# Designing a nanobody against retinoic acid receptor responder protein 2

The target is retinoic acid receptor responder protein 2 from *Pelobates*: MTRFTGAPWMVCVLLSLTVYAEIPKNELTDRQTQAVNIVMEHFHKREHIQNAFNVFSITEATETEFSAGAFVHLQFTLKPTTCRKHQWKQPDCKITKDPRSFHCLACFKFQYGSHQVMSEVKDCVLQRHLSAERKQKWTESCSEVKHKDERPGLLLPGVYSFLKSGNQ

The starting nanobody, numbered sequentially like the target, is: QVQLVESGGALVQPGGSLRLSCAASGFTSRHYVMRWYRQAPGKEREWVAGMQTLFSSISYEDSVKGRFTISRDDARNTVYLQMNSLKPEDTAVYYCNVENGPEYWGQGTQVTVSS

Modelled complex:
Amino acid sequence: MTRFTGAPWMVCVLLSLTVYAEIPKNELTDRQTQAVNIVMEHFHKREHIQNAFNVFSITEATETEFSAGAFVHLQFTLKPTTCRKHQWKQPDCKITKDPRSFHCLACFKFQYGSHQVMSEVKDCVLQRHLSAERKQKWTESCSEVKHKDERPGLLLPGVYSFLKSGNQ
Amino acid sequence: QVQLVESGGALVQPGGSLRLSCAASGFTSRHYVMRWYRQAPGKEREWVAGMQTLFSSISYEDSVKGRFTISRDDARNTVYLQMNSLKPEDTAVYYCNVENGPEYWGQGTQVTVSS
Repeated sequence: MTRFTGAPWMVCVLLSLTVYAEIPKNELTDRQTQAVNIVMEHFHKREHIQNAFNVFSITEATETEFSAGAFVHLQFTLKPTTCRKHQWKQPDCKITKDPRSFHCLACFKFQYGSHQVMSEVKDCVLQRHLSAERKQKWTESCSEVKHKDERPGLLLPGVYSFLKSGNQ
Repeated sequence: QVQLVESGGALVQPGGSLRLSCAASGFTSRHYVMRWYRQAPGKEREWVAGMQTLFSSISYEDSVKGRFTISRDDARNTVYLQMNSLKPEDTAVYYCNVENGPEYWGQGTQVTVSS
């Protein structure tokens, strides 16, 4: 049910009409959107970035509830636009012919029932320089974020939210 | 394939109102930027208004601020441009543009403001 709670107005409609809620198609959840915003803000603070970049494609987007909180995993690409870096949210920024493309990772753990970030990993690299070693480091780092404040050996998606305990 | 169809263009008197629609089909993006452009005879196409869905950002060209409003209806997969206090200078073919990685254009709808 990855998209069920992703749209603010659809969530409000679902809360008022409980029986026939339709899953919003192709929308990111509020936590996923927050994660993208954090990565984009961090990316545009990089000293060598002069132009605003837009999200070009989202290649992975998942959100899983665990006992300590929600784990968000996103991968997406960025392409440069006609705007200067401080305008990266502006809708009039069009993607240019510049061939640069970045591939970004975002792994975030949010406190149970909130939008407060407990742990995060974010990284953007030039697409053509994305190595197997870097992908492996991403996998390892995302695993650490996923397990933040969870008990070892009891980590199961969804089910772990029912098995929360201080000791195995 | 993504297809965009604009509608709602008409002849109206100065001070009148119109609502343009842009209906999208074949559209499956998790995010997109939607923009309205216009092109008057003999002039270059100009940006009018835009909406970035990922960050809920909306922006307008200075000459239409306060008169035009962009909105969307997710249930109908349609984006709107409400145009109020229309002036003869607003006469143009209006185009819907969507960017979700690739960029797509509609065929345009004619708006004419004259007495």

All structures and binding effects described here are computed, not measured.

## Ser57 to Thr

Swapping Ser57 to Thr in the binder's CDR2 gives a large predicted gain. Both residues hydrogen-bond to the backbone of target Lys89, but threonine also packs against that lysine. Its extra methyl group probably adds contact without sacrificing the bond. This design becomes the current lead.

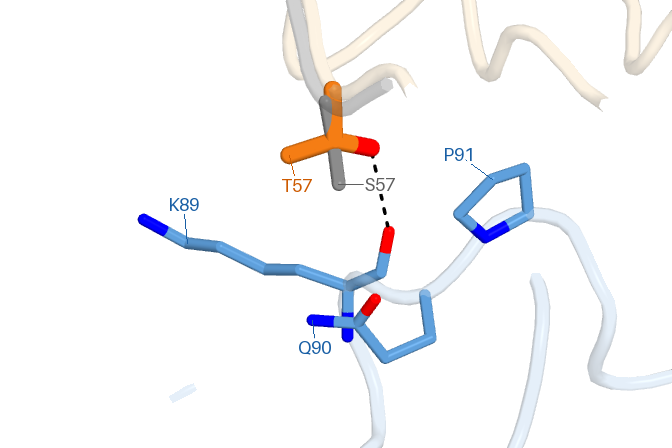
Ser57 to Thr beside target Lys89, Gln90 and Pro91, with the old side chain gray, the new one orange and target residues blue. The close-ups each come from a single predicted structure, whose polar contacts are dashed; some don't hold up in repeat predictions, and the text doesn't count them.

## Gly101 to Lys

Predicted affinity falls sharply with Gly101 to Lys in CDR3. Glycine only grazes target Phe56, whereas lysine packs against it. Binder Gln52 gains a hydrogen bond to target Asn54, but Thr57 loses its packing on target Lys89. The loop may need glycine's small size or flexibility. The swap is dropped.

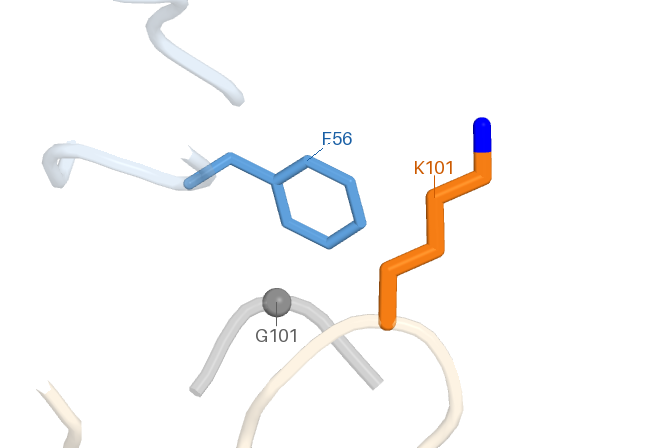
Gly101 to Lys beside target Phe56.

## His31 to Trp, Phe55 to Ile and Glu99 to Phe

Together, these three swaps bring a large predicted loss, and no reliable binding pose emerges. In the current lead, His31 in CDR1 hydrogen-bonds to the backbone of target Val55 and Phe56. Binder Phe55 in CDR2 rests against target Val36, Asn37, Met40, Trp88 and Lys89, while Glu99 in CDR3 bonds to the backbone of target Ile95. Phenylalanine cannot make that last bond, but the loss cannot be assigned to one swap.

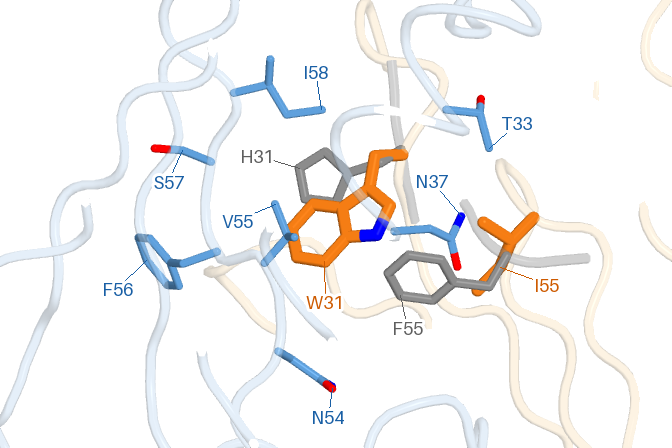
His31 to Trp and Phe55 to Ile, overlaid on the earlier pose near target Asn37, Val55, Phe56 and Ile58.

## Gly50 to Glu

Gly50 to Glu in CDR2 causes a steep fall in predicted affinity. The glycine sits at the edge of contact with target Pro91, and the new design has no dependable pose. There may be no room for a side chain here.

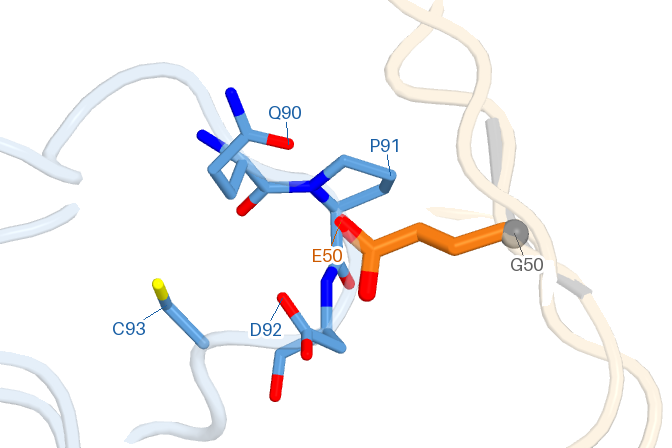
Gly50 to Glu, overlaid on the earlier pose near target Pro91 and Asp92.

## Gln52 to His

Predicted affinity rises with Gln52 to His in CDR2. Glutamine packs on target Pro91; histidine keeps that contact and both packs against and hydrogen-bonds to target Asn54. A ring with polar atoms seems suited to bridging the two, even though binder Phe55 loses contact with target Val36. The current lead now carries Thr57 and His52.

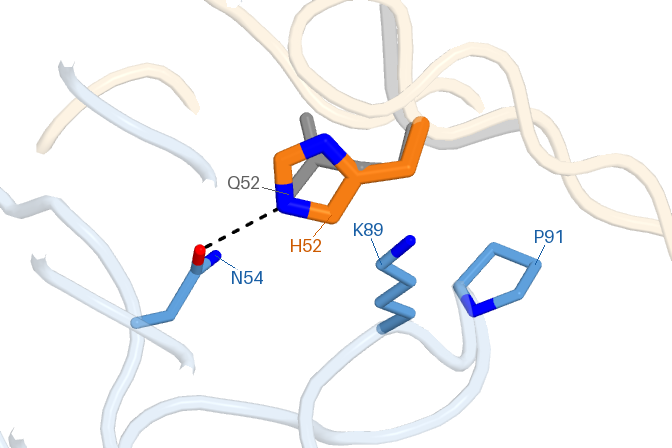
Gln52 to His among target Asn54, Lys89 and Pro91.

## Arg35 to Lys

The swap of Arg35 to Lys, assigned to CDR1, produces a large predicted loss. Arginine hydrogen-bonds to the backbone of target Pro91 and Cys93 and packs on Lys94, while lysine merely brushes Pro91. Binder Glu99 also lets go of target Ile95, and Arg30 of target Ile58. Positive charge is apparently not enough: arginine's longer reach and forked tip probably let it hold both backbone sites. Arg35 stays.

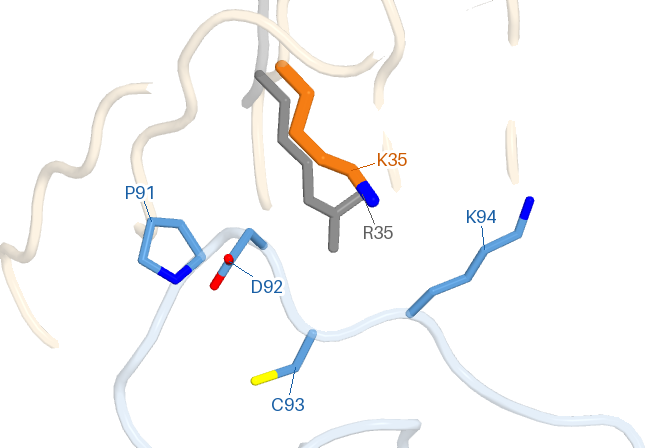
Arg35 to Lys beside target Pro91, Cys93 and Lys94.

## His52 to Tyr

His52 to Tyr leaves predicted affinity essentially unchanged. Tyrosine preserves the contacts with target Asn54 and Pro91, adds packing on Lys89 and bonds to the backbone of target Val55. Binder Glu99 and Gly101 gain hydrogen bonds too. These additions bring no evident benefit, which the contacts do not explain. Either ring appears acceptable, and histidine is retained.

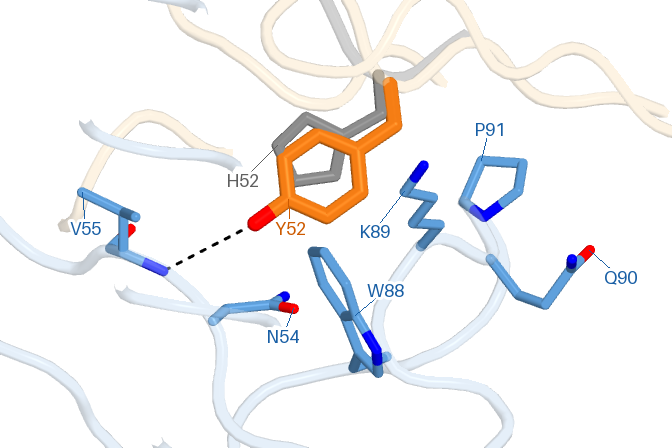
His52 to Tyr among target Asn54, Val55, Lys89 and Pro91.

## Met51 to Tyr

With Met51 to Tyr in CDR2, predicted affinity holds about level. Neither residue does more than skim target Pro91, so this side chain probably contributes little to the interface. Binder Arg30 loses its packing on target Ile58 without apparent cost. The current lead keeps methionine.

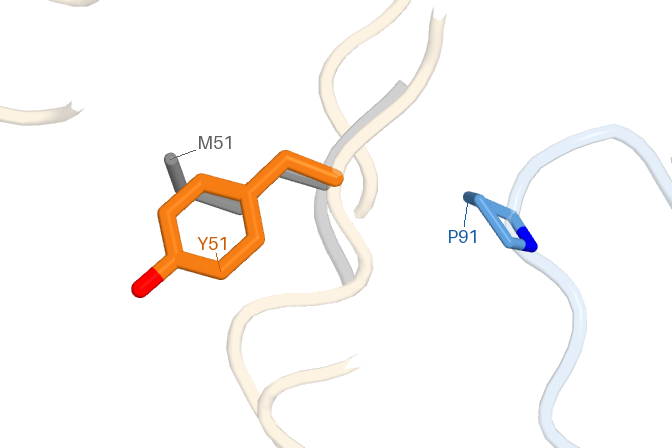
Met51 to Tyr near target Pro91.

## Gly50 to Ser

A large predicted loss follows Gly50 to Ser. As with glutamate, the design cannot be placed reliably on the target. Serine is small and neutral, so charge cannot explain both results. The close approach to target Pro91, or the binder's own backbone shape, probably requires glycine.

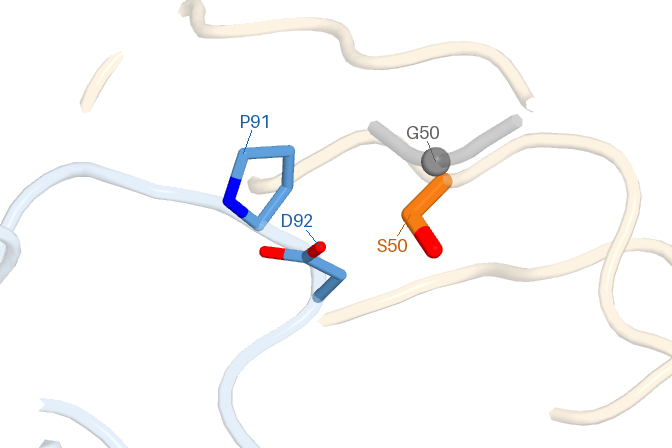
Gly50 to Ser near target Pro91 and Asp92.

## His52 to Gln, Thr57 to Ser and Gly101 to Glu

Predicted affinity drops steeply when these swaps are combined, and the pose becomes uncertain. The first two undo the earlier gains at target Asn54 and Lys89. What remains is the starting design with glutamate at binder position 101, beside target Phe56. Since the start has a defined interface, losing this glycine again appears costly.

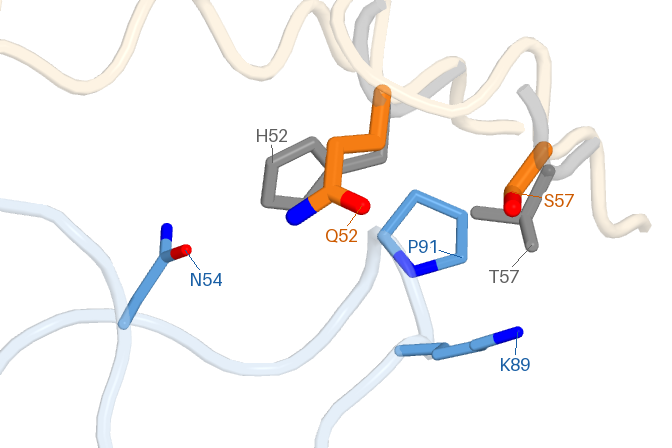
His52 to Gln and Thr57 to Ser, overlaid on the earlier pose near target Asn54, Lys89 and Pro91.

## Val33 to Lys, Leu54 to Ile and Gly101 to Leu

This trio of swaps yields a large predicted loss, with no trustworthy pose. In the current lead, Val33 in CDR1 packs on target Pro91, and Leu54 in CDR2 on target Leu28 and Val55. Charge at the first site, altered branching at the second or bulk at binder position 101 could each be responsible.

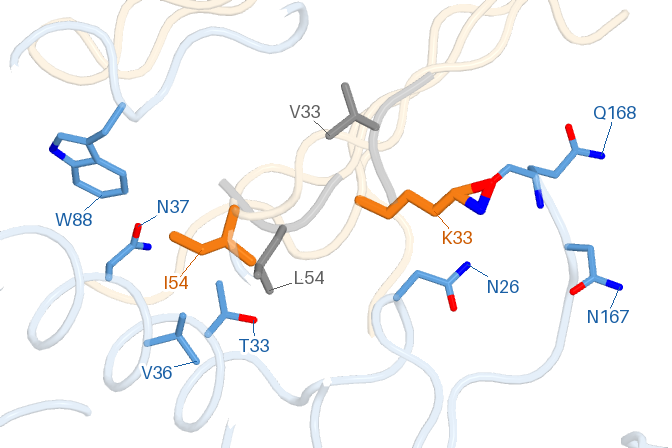
Leu54 to Ile and Val33 to Lys, shown with target Asn26, Thr33, Val36, Asn37 and Trp88.

## Ser29 to Lys, Arg30 to Met and Arg35 to Lys

These CDR1 swaps add up to a predicted loss. Binder position 29 hardly reaches target Asn26 with either residue. Met30 keeps arginine's packing on target Asn26, Leu28 and Ile58, gains a backbone hydrogen bond to Asn26 and removes a positive charge near target Lys164. Lys35 again forfeits both backbone bonds, and binder Glu99 releases target Ile95. The loss is milder than with Lys35 alone, so the other two swaps may jointly compensate in part. None is kept.

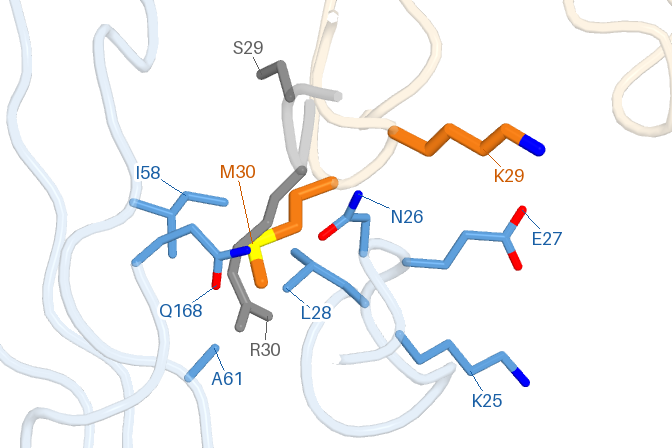
Arg30 to Met and Ser29 to Lys near target Asn26, Glu27, Leu28 and Ile58.

## Leu54 to Tyr

Leu54 to Tyr sends predicted affinity far down. Leucine lies against the nonpolar target residues Leu28 and Val55, whereas the tyrosine design finds no convincing pose. This patch may not accommodate a longer, rigid side chain with a polar tip.

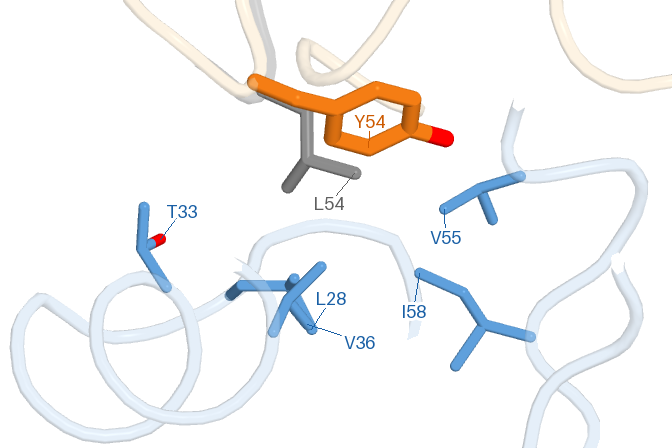
Leu54 to Tyr near target Leu28, Val36, Val55 and Ile58.

## Arg35 to Ser, Thr57 to Ile and Ser59 to Asp

The combined result is a large predicted loss. Ser35 lacks arginine's bonds to target Pro91 and Cys93. Ile57 still packs on target Lys89 but cannot bond to its backbone, while Asp59 in CDR2 keeps serine's packing on target Pro91. A salt bridge between framework Arg72 and target Glu27 also disappears. Losing Arg35 is a plausible cause, though it is not isolated here.

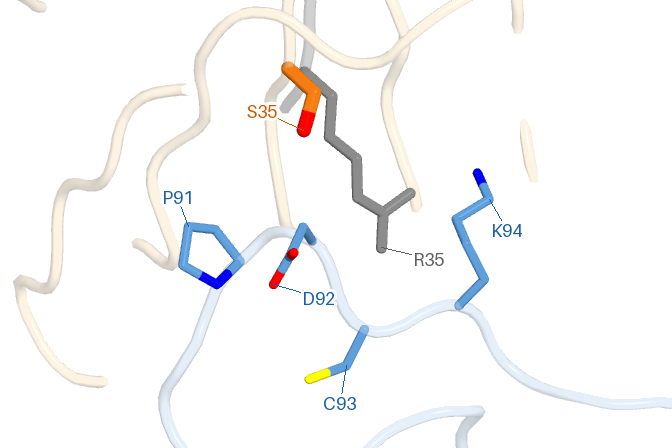
Arg35 to Ser beside target Pro91, Cys93 and Lys94.

## Thr28 to Ile, Ser29 to Asp and Phe55 to Ile

Predicted affinity falls with these three swaps. In CDR1, Ile28 loses threonine's backbone hydrogen bond to target Asn26, although Asp29 now packs there. Binder Ile55 keeps contact with target Asn37, Trp88 and Lys89 but not Met40, and binder His31 loses its bond to target Val55. The missing hydrogen bonds may outweigh the new packing, and the current lead stands.

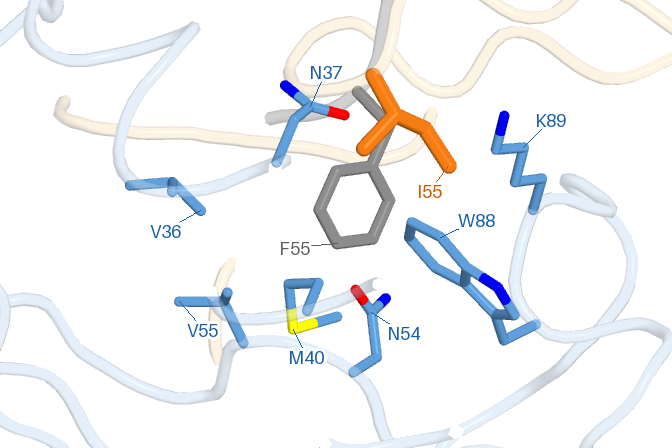
Phe55 to Ile among target Asn37, Met40, Trp88 and Lys89.

## Glu103 to Tyr

Glu103 to Tyr in CDR3 registers a predicted loss. A salt bridge to target Lys94 gives way to packing on that lysine and a hydrogen bond to the backbone of target Ile95. Binder Arg30 and His31 also shed contacts. The lysine seems better served by an opposite charge, so glutamate remains.

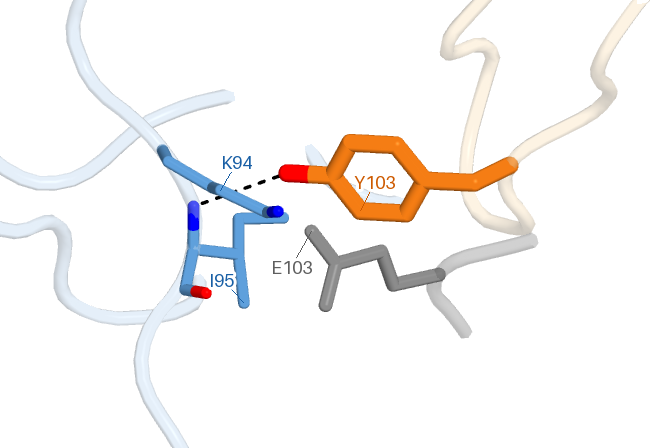
Glu103 to Tyr beside target Lys94 and Ile95.

## Thr28 to Arg, Phe55 to Thr and Thr57 to Val

Made together, these swaps give a predicted gain. Arg28 packs on target Asn26 in place of the earlier backbone bond. Binder Thr55 gives up target Asn37 and Met40, but still packs on Trp88 and Lys89 and now hydrogen-bonds to the Lys89 backbone. Val57 loses its own bond to that backbone and packs on both Lys89 and Pro91. Binder His31 gains a bond to the backbone of target Phe56.

The bond to target Lys89 thus passes from binder position 57 to 55, which may free position 57 to be nonpolar. No swap can be credited alone, and all three enter the current lead.

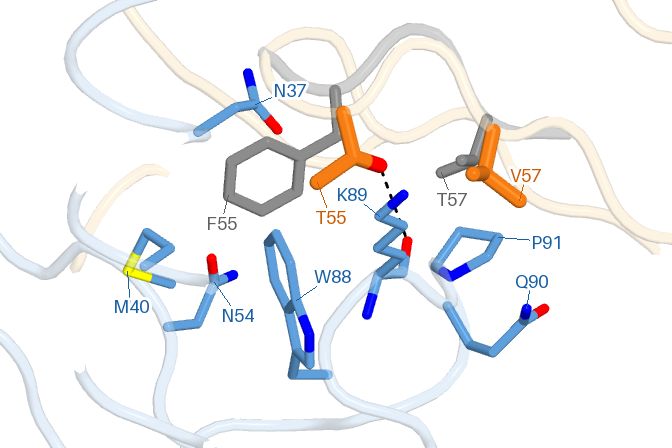
Phe55 to Thr and Thr57 to Val near target Trp88, Lys89 and Pro91.

## Arg35 to Tyr, Gly50 to Trp and Leu54 to Trp

Introducing these three aromatic residues leads to a large predicted loss and no credible pose. Tyrosine replaces the arginine that holds target Pro91 and Cys93. One tryptophan replaces the glycine beside Pro91, and the other the leucine that packs on target Val55. Each position has already shown a predicted loss when changed alone, so any could contribute.

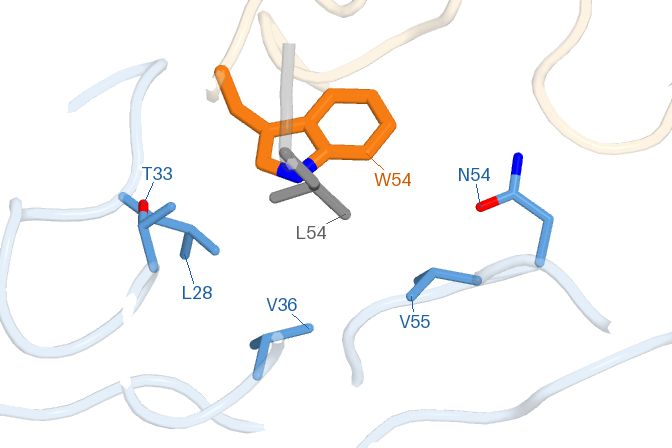
Leu54 to Trp, overlaid on the earlier pose near target Leu28, Val36 and Val55.

## What this target wants from a binder

The best design carries Thr28 to Arg, Gln52 to His, Phe55 to Thr and Ser57 to Val. It shows a large predicted gain over the start and has a confidently modelled interface.

Its sequence is: QVQLVESGGALVQPGGSLRLSCAASGFRSRHYVMRWYRQAPGKEREWVAGMHTLTSVISYEDSVKGRFTISRDDARNTVYLQMNSLKPEDTAVYYCNVENGPEYWGQGTQVTVSS

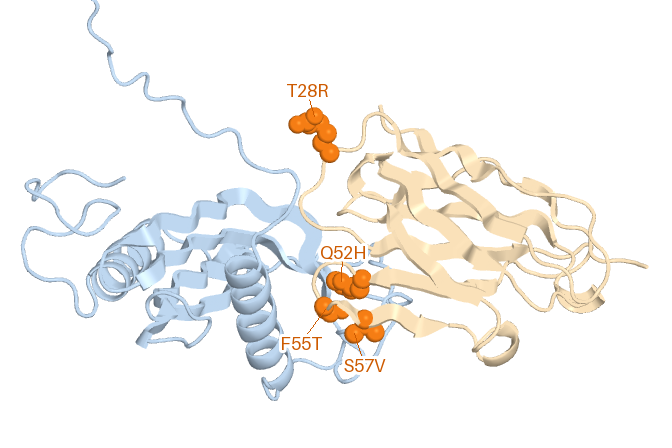
The final complex, with the target pale blue, the binder pale orange and side chains that differ from the start as orange spheres.

The predictions favor a binder that grips the target loop from Trp88 to Ile95, largely through its backbone. Binder Arg35 bonds to target Pro91 and Cys93, Glu99 bonds to Ile95, and acidic Glu103 pairs with Lys94. Near target Lys89, the favored arrangement is a small branched residue at binder position 57 plus a hydroxyl to bond with the backbone, supplied by Thr57 or Thr55.

On the neighboring target strand, they favor a polar ring, histidine or tyrosine, at binder position 52 to link target Asn54 with Pro91. Binder Leu54 supplies nonpolar packing on target Val55, and His31 lies along the same strand, though it is never changed alone.

The predictions argue against adding side chains at binder Gly50 or Gly101, placing an aromatic residue at position 54, removing the charge at 103, or replacing Arg35, even with lysine.